Editing a minibinder against a pomegranate S-protein homolog

The target is the S-protein homolog from Punica granatum: MTMFEKYASSFILVSLFLLWNQGTVCVKADSVTVRIEPDYPGSSSFGIHCESADDDLGGHTIAQGSFYSFDFSPNVWGTTLFHCALDWQGRGVSFAIYDEKRDLISRCDKLCLWKVRPDGVVGFPENHKESSDLFFPWTR

The starting binder is: QEDDDAALSAEFRRLWAEYSRAYREEARENRRRRRRRSRGGGRRRRGEDYDDFEDWLRDFNEDWAERRAAQ

Co-folded model of the target and the binder:
Amino acid sequence: MTMFEKYASSFILVSLFLLWNQGTVCVKADSVTVRIEPDYPGSSSFGIHCESADDDLGGHTIAQGSFYSFDFSPNVWGTTLFHCALDWQGRGVSFAIYDEKRDLISRCDKLCLWKVRPDGVVGFPENHKESSDLFFPWTR
Amino acid sequence: QEDDDAALSAEFRRLWAEYSRAYREEARENRRRRRRRSRGGGRRRRGEDYDDFEDWLRDFNEDWAERRAAQ
């Protein structure tokens, strides 16, 4: 198989795919990523379980040095909402990790970053990753 | 201490599962009621469904805090 045949096949497939899908498949640039990662010392993991009205994203255990993330496209009604329960070392809190009315225009349009800290969960605007603007303390 | 933290985490996750199930059932029923009652008579307080979500999170966090305090 030559390099020209490989490239020609890819071009043809993309062209045919666009015709069948009205060109919408080529554009996935409007998705939002929510990402949350540890920002505490030690080797403990945190647990997180997120959902929206339509989707249960399931429970996950996130090790130190790793992260949890998910992608979605905000809905046409402006009402996309994800909430999560997060636990760490026997502490816990629930919060809206994404609320389209709060987040899309004024905080994050591509990446909504969160960190888990010893005192709670903090959110960061996309343009000011060093200045958190949301804080949800552990409930006890 | 690690055993106590694991037990607390398990209780937290169980409580969350209860609240999540109730929320999703209520959200589904509210959508059916809005479809059946989409007349102009607006006496139903539909804004409460949106505000109920924030109240639901607050209720969960308060319930959890009370269970922790009873330990």

Every structure and binding outcome here comes from computation, not from measurement.

1. Should you expect D5Y and Y23L to boost the starting design's binding? Prediction: no, expect a steep decline. Binder Asp5, in the first helix, rests against target loop residues Gln89 and Gly90, while binder Tyr23 has no consistent partner. The variant cannot be placed reliably on the target, so contacts cannot explain the loss. The starting design remains the current lead.

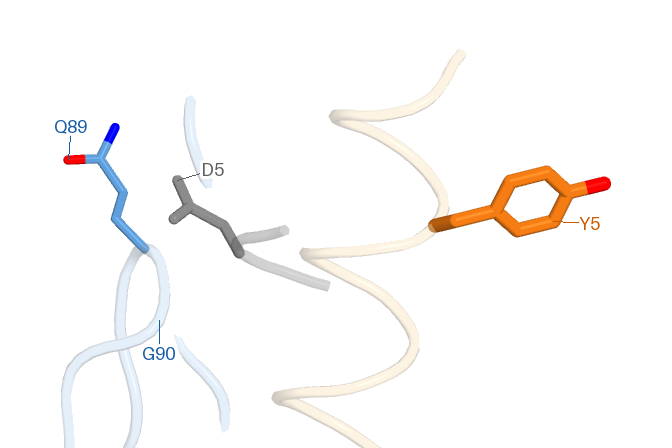
D5Y overlaid on the earlier pose near target Gln89 and Gly90, with the old side chain gray, the new one orange and target residues blue. Here and below, any dashes link polar atoms that lie close in one sampled model; a bond that most other predictions lack is treated as absent in the text.

2. How does the R13W, Y23F variant fare against the current lead? Prediction: it fares far better. Binder Arg13 forms a salt bridge with target Asp87; tryptophan hydrogen-bonds there instead and also covers target strand residues Gly47, Ile48, His49 and Ala85. Further along the first helix, Phe23, lacking tyrosine's hydroxyl, settles against target Glu51, Ser52, Ala53 and His83, and binder Arg31 gains a salt bridge to target Asp54. Broader aromatic packing probably helps, though neither edit is tested alone. Both carry forward.

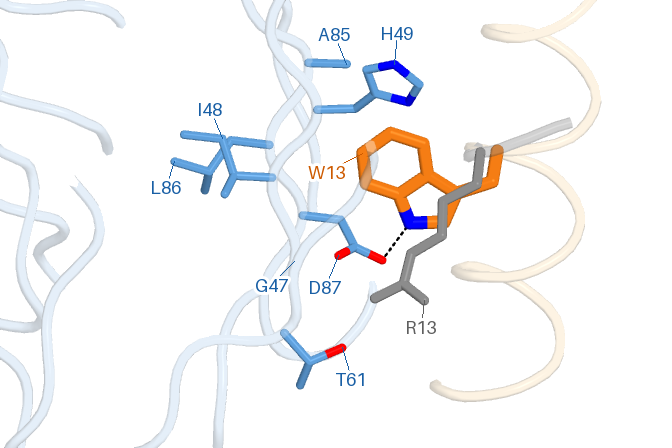
R13W beside target Gly47, Ile48, His49, Ala85 and Asp87.

3. How does predicted affinity change with F12Y and L57Y? Prediction: it falls sharply. Binder Phe12 lies across target Ala85, Leu86, Asp87, Gly92 and Val93. In the binder's second helix, Leu57 meets target His83, Ser94, Phe95 and Ala96. Larger, more polar side chains may fit these patches poorly, but no dependable complex emerges to show it. Both edits are dropped.

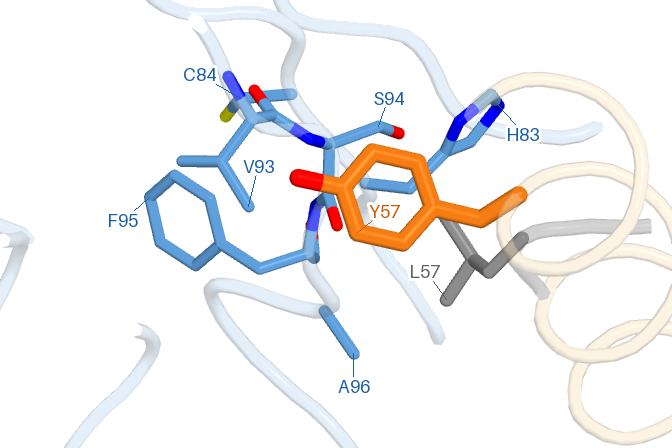
L57Y overlaid on the earlier pose near target His83, Ser94, Phe95 and Ala96.

4. Are A27Y and R68Q likely to strengthen binding? Prediction: no, expect a decline. Binder Tyr27 touches target Ala53 as the alanine does, but binder Phe23 loses target Glu51, Ser52 and Ala53, perhaps crowded by the new ring one turn away. Near the binder's end, Gln68 stays against target Arg140 but lacks arginine's hydrogen bond to the backbone of target Gly90. The current lead stands.

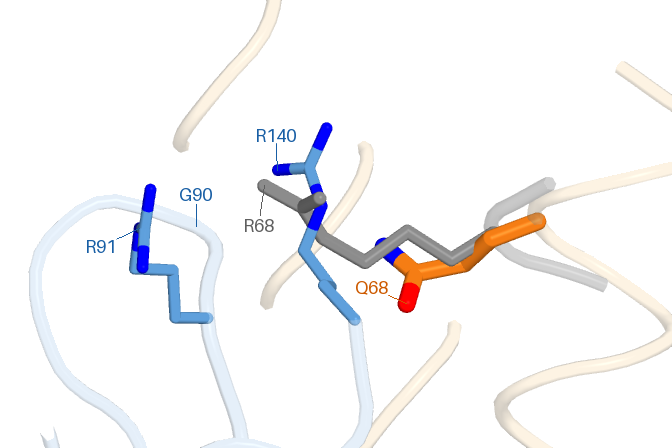
R68Q with target Gly90, Arg91 and Arg140.

5. How does a variant with W13R, F23Y and W56M compare with the current lead? Prediction: it fares worse. The two reversions shrink the first helix's footprint, leaving binder Arg13 with only target Asp87 and binder Tyr23 with only target Ala53. Binder Met56 also loses tryptophan's contact with target His83. This fits the packing explanation from step 2, although W56M may contribute. None is kept.

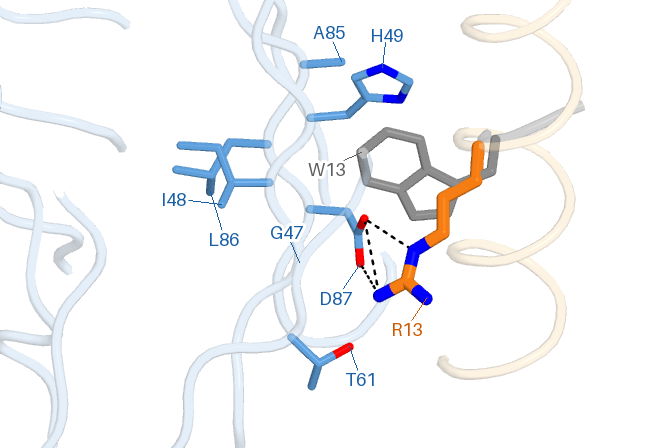
W13R beside target Gly47, Ile48, His49, Ala85 and Asp87.

6. What happens to predicted affinity with F53W, N61R and W64T? Prediction: it drops steeply. In the current lead's second helix, Phe53 leans on target Leu81 and His83, binder Asn61 hydrogen-bonds to the backbone of target Ser94, and binder Trp64 bonds to target Thr139. The edits enlarge two side chains and shrink the third, but the variant's placement is too uncertain to single out a cause. All are discarded.

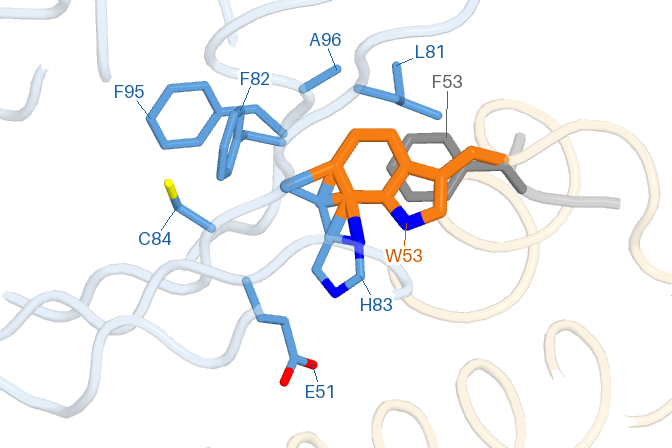
F53W among target Glu51, Leu81, His83 and Phe95.

7. Should you expect a boost from L8E and L57M? Prediction: no, weaker binding is likely. Binder Glu8 still touches target Gly90, but puts a charge where leucine offers a nonpolar surface. The flexible binder Met57 keeps target Phe95 and Ala96 while losing His83 and Ser94, both of which binder Trp16 also loses. Looser packing on these strands may be the cost. The current lead is unchanged.

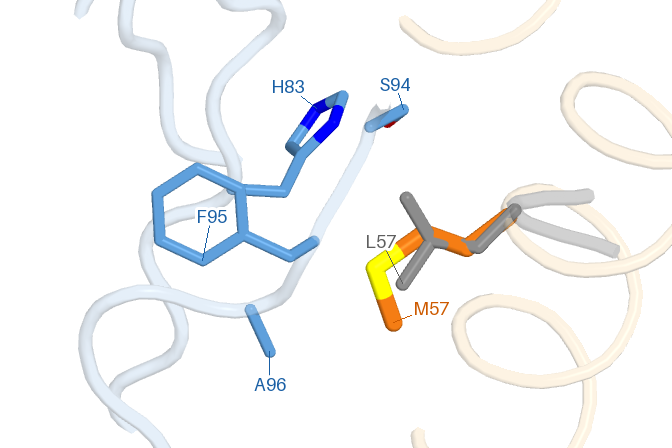
L57M with target His83, Ser94, Phe95 and Ala96.

8. How does the L8D, F60K, R68Q variant fare beside the current lead? Prediction: it fares much worse. Binder Asp8 only grazes target Gly90 and Arg140, and binder Lys60 loses the phenylalanine's contact with target Ser94. Binder Gln68 hydrogen-bonds to target Arg140 in place of Gly90. Exchanging two hydrophobic contacts for charged groups that prefer water plausibly weakens the interface. These edits are left behind.

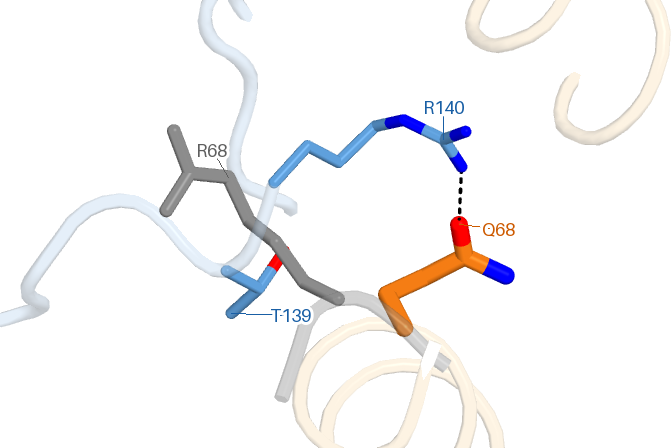
R68Q near target Thr139 and Arg140, with the old binder overlaid on the new pose.

9. How does predicted affinity respond to W64F and A65E? Prediction: it holds about steady. Binder Phe64 still lies against target Thr139, though without tryptophan's ring nitrogen it cannot supply the hydrogen bond. Binder Glu65 adds a salt bridge to target Arg140. The changes may cancel, or both may matter little at this end of the target chain. Neither is adopted.

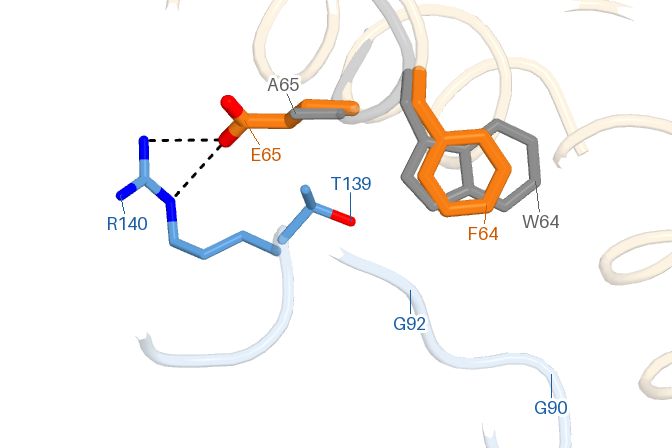
W64F and A65E with target Gly90, Gly92, Thr139 and Arg140.

10. Would you expect F12Y, F53L and R68Y to improve binding? Prediction: no, expect a decline. Binder Tyr12 keeps most of phenylalanine's contacts and adds hydrogen bonds to the backbone of target Leu86 and Val93. Binder Leu53 retains target Leu81 and His83, while binder Tyr68 has no lasting partner. The new bonds may not repay the cost of burying a hydroxyl and losing arginine's link to target Gly90. The current lead stays.

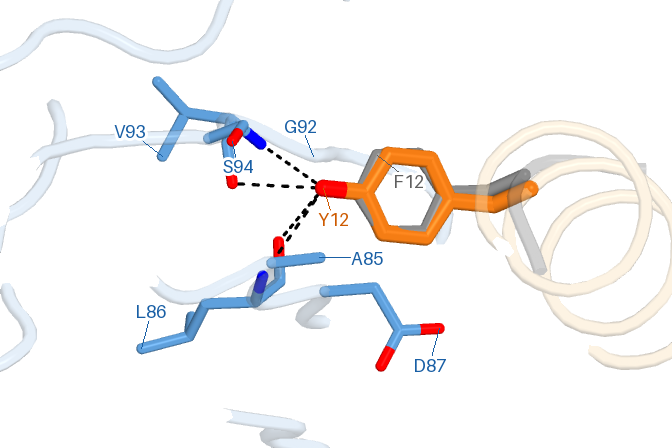
F12Y among target Ala85, Leu86, Asp87, Gly92 and Val93.

11. How does the Y50I, L57I variant compare with the current lead? Prediction: it fares better. Binder Ile50 brushes target Thr79 and Lys101, whereas the tyrosine has no regular contact. Binder Ile57 keeps target His83, Phe95 and Ala96 but releases Ser94, which gains a side-chain hydrogen bond from binder Asn61. Isoleucine's shape may seat the second helix better, though these modest shifts do not clearly explain the gain. Both edits carry forward.

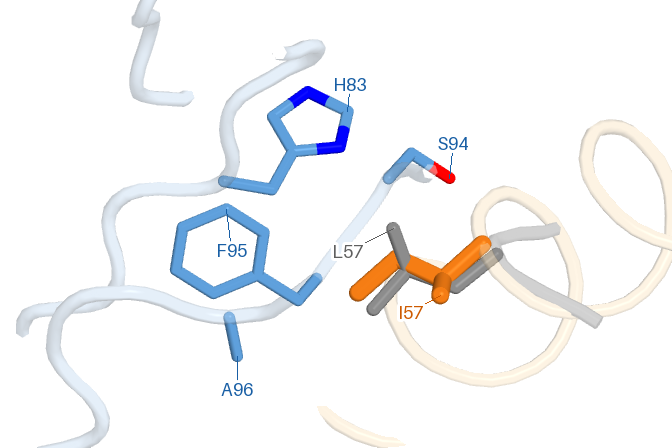
L57I with target His83, Ser94, Phe95 and Ala96.

12. What do W13R, I57R and N61S do to predicted affinity? Prediction: it falls a long way. Binder Arg13 again reaches only target Asp87. Binder Arg57 hydrogen-bonds to target His83 but leaves Phe95 and Ala96, and the shorter binder Ser61 bonds to the side chain of target Ser94 but no longer its backbone. The new polar contacts seem a poor substitute for the lost packing. None is kept.

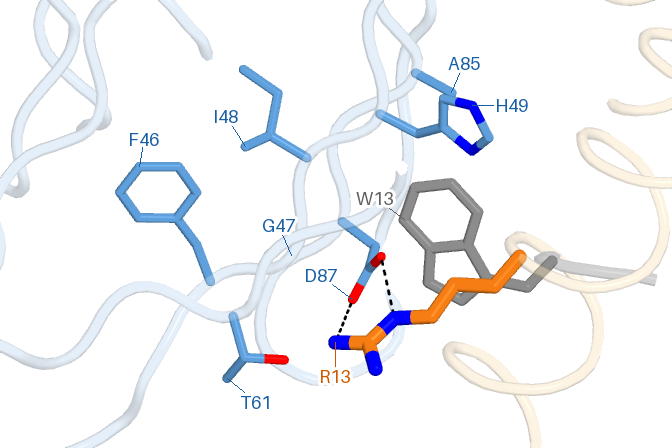
W13R near target Phe46, Gly47, Ile48, His49, Ala85 and Asp87.

13. Is a boost in binding likely from F12L, I50F and F60T? Prediction: no, expect a large decline. These edits remove the binder's rings over target Ala85 to Asp87 and over Ser94, and add one near target Thr79. Smaller side chains may cover the strands less well, but without a trustworthy model of the complex this remains a guess. The current lead stands.

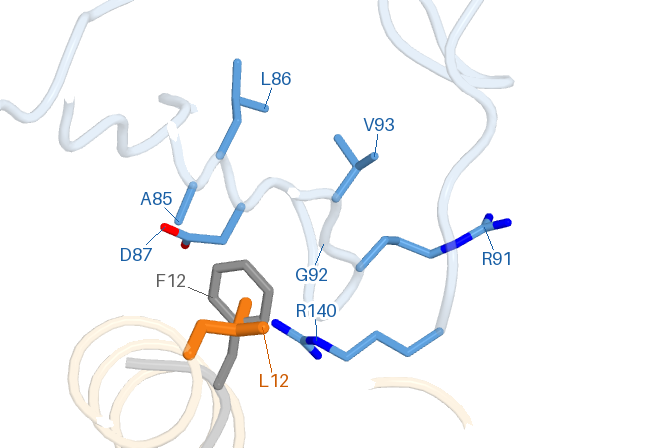
F12L among target Ala85, Leu86, Asp87, Gly92 and Val93.

14. How does the G47E, F53A, W56K variant fare against the current lead? Prediction: it fares better. Binder Trp56 has no stable contact at this stage, whereas lysine forms a salt bridge with target Glu51 and a hydrogen bond with target His83. Binder Ala53 keeps only target His83 of the phenylalanine's partners, and binder Glu47 makes no consistent contact. The alanine may make room for a well-matched charge, although no edit is isolated. All three carry forward.

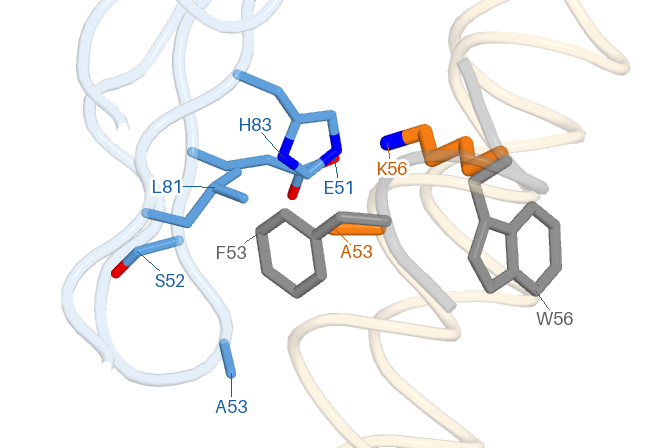
F53A and W56K with target Glu51, Ser52, Ala53, Leu81 and His83.

15. How does predicted affinity change with S20Y and R68H? Prediction: it falls sharply. The small binder Ser20 hydrogen-bonds to target Glu51, and the long binder Arg68 reaches the backbone of target Gly90. Tyrosine could crowd the first site and histidine fall short of the second, but the variant has no reliable placement to confirm either. Both are dropped.

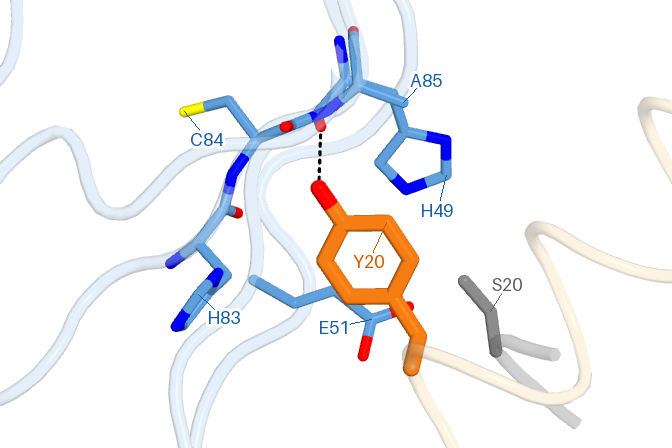
S20Y near target His49, Glu51, His83, Cys84 and Ala85.

16. Should you expect F12R and W13N to boost binding? Prediction: no, expect a steep decline. Binder Phe12 and Trp13 together cover target Gly47 to His49 and Ala85 to Asp87. A charged chain and a small amide probably cannot replace those broad rings, though how the variant would sit is unresolved. Neither edit is kept.

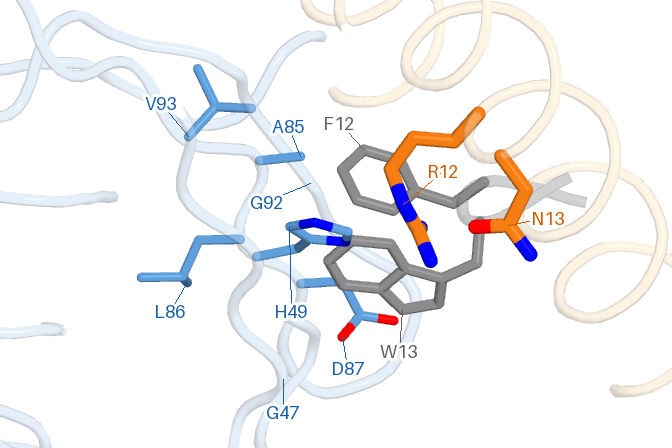
F12R and W13N overlaid on the earlier pose near target Gly47, His49, Ala85, Asp87 and Gly92.

The best design overall comes from step 14 and is predicted to bind far better than the start. It carries R13W, Y23F, G47E, Y50I, F53A, W56K and L57I: QEDDDAALSAEFWRLWAEYSRAFREEARENRRRRRRRSRGGGRRRREEDIDDAEDKIRDFNEDWAERRAAQ

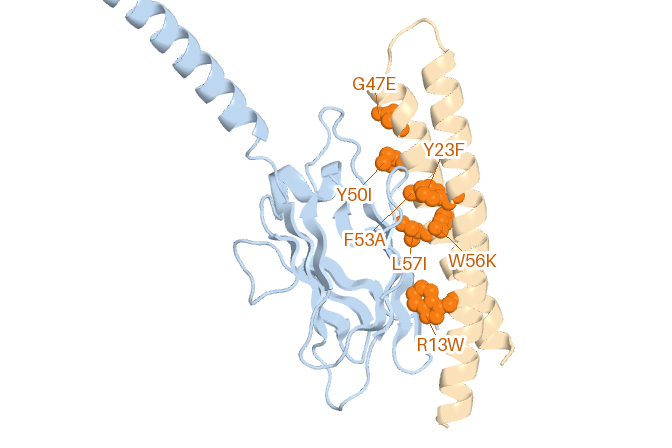
The final complex, with the target pale blue, the binder pale orange and side chains that differ from the start as orange spheres.

The predictions favor a binder whose first helix lays aromatic side chains across the target's strands. Binder Phe12, Trp13 and Trp16 cover the surface around target His49, Ala85 and Asp87, with binder Trp13 combining packing and a hydrogen bond. Binder Phe23 extends that cover to the target's Ser52 and Ala53 loop. Around it, the favored design keeps Ser20 and Ala27 small, while its Arg24 and Arg31 pair with target Glu51 and Asp54.

On the binder's second helix, the predictions favor Ile50 by target Thr79 and Leu81, and isoleucine at binder position 57 against target His83, Phe95 and Ala96. A small binder Ala53 accompanies Lys56, whose charge complements target Glu51. Binder Phe60 and Asn61 hold target Ser94, a ring at binder position 64 meets target Thr139, and binder Arg68 reaches the backbone of target Gly90.

The predictions disfavor variants that replace binder Phe12, Trp13 or Arg68, put large rings at binder positions 20 or 27, or bring charge to its hydrophobic positions 8, 57 or 60. Because every step combines edits, these preferences are inferred from the combinations and are less certain for any single position.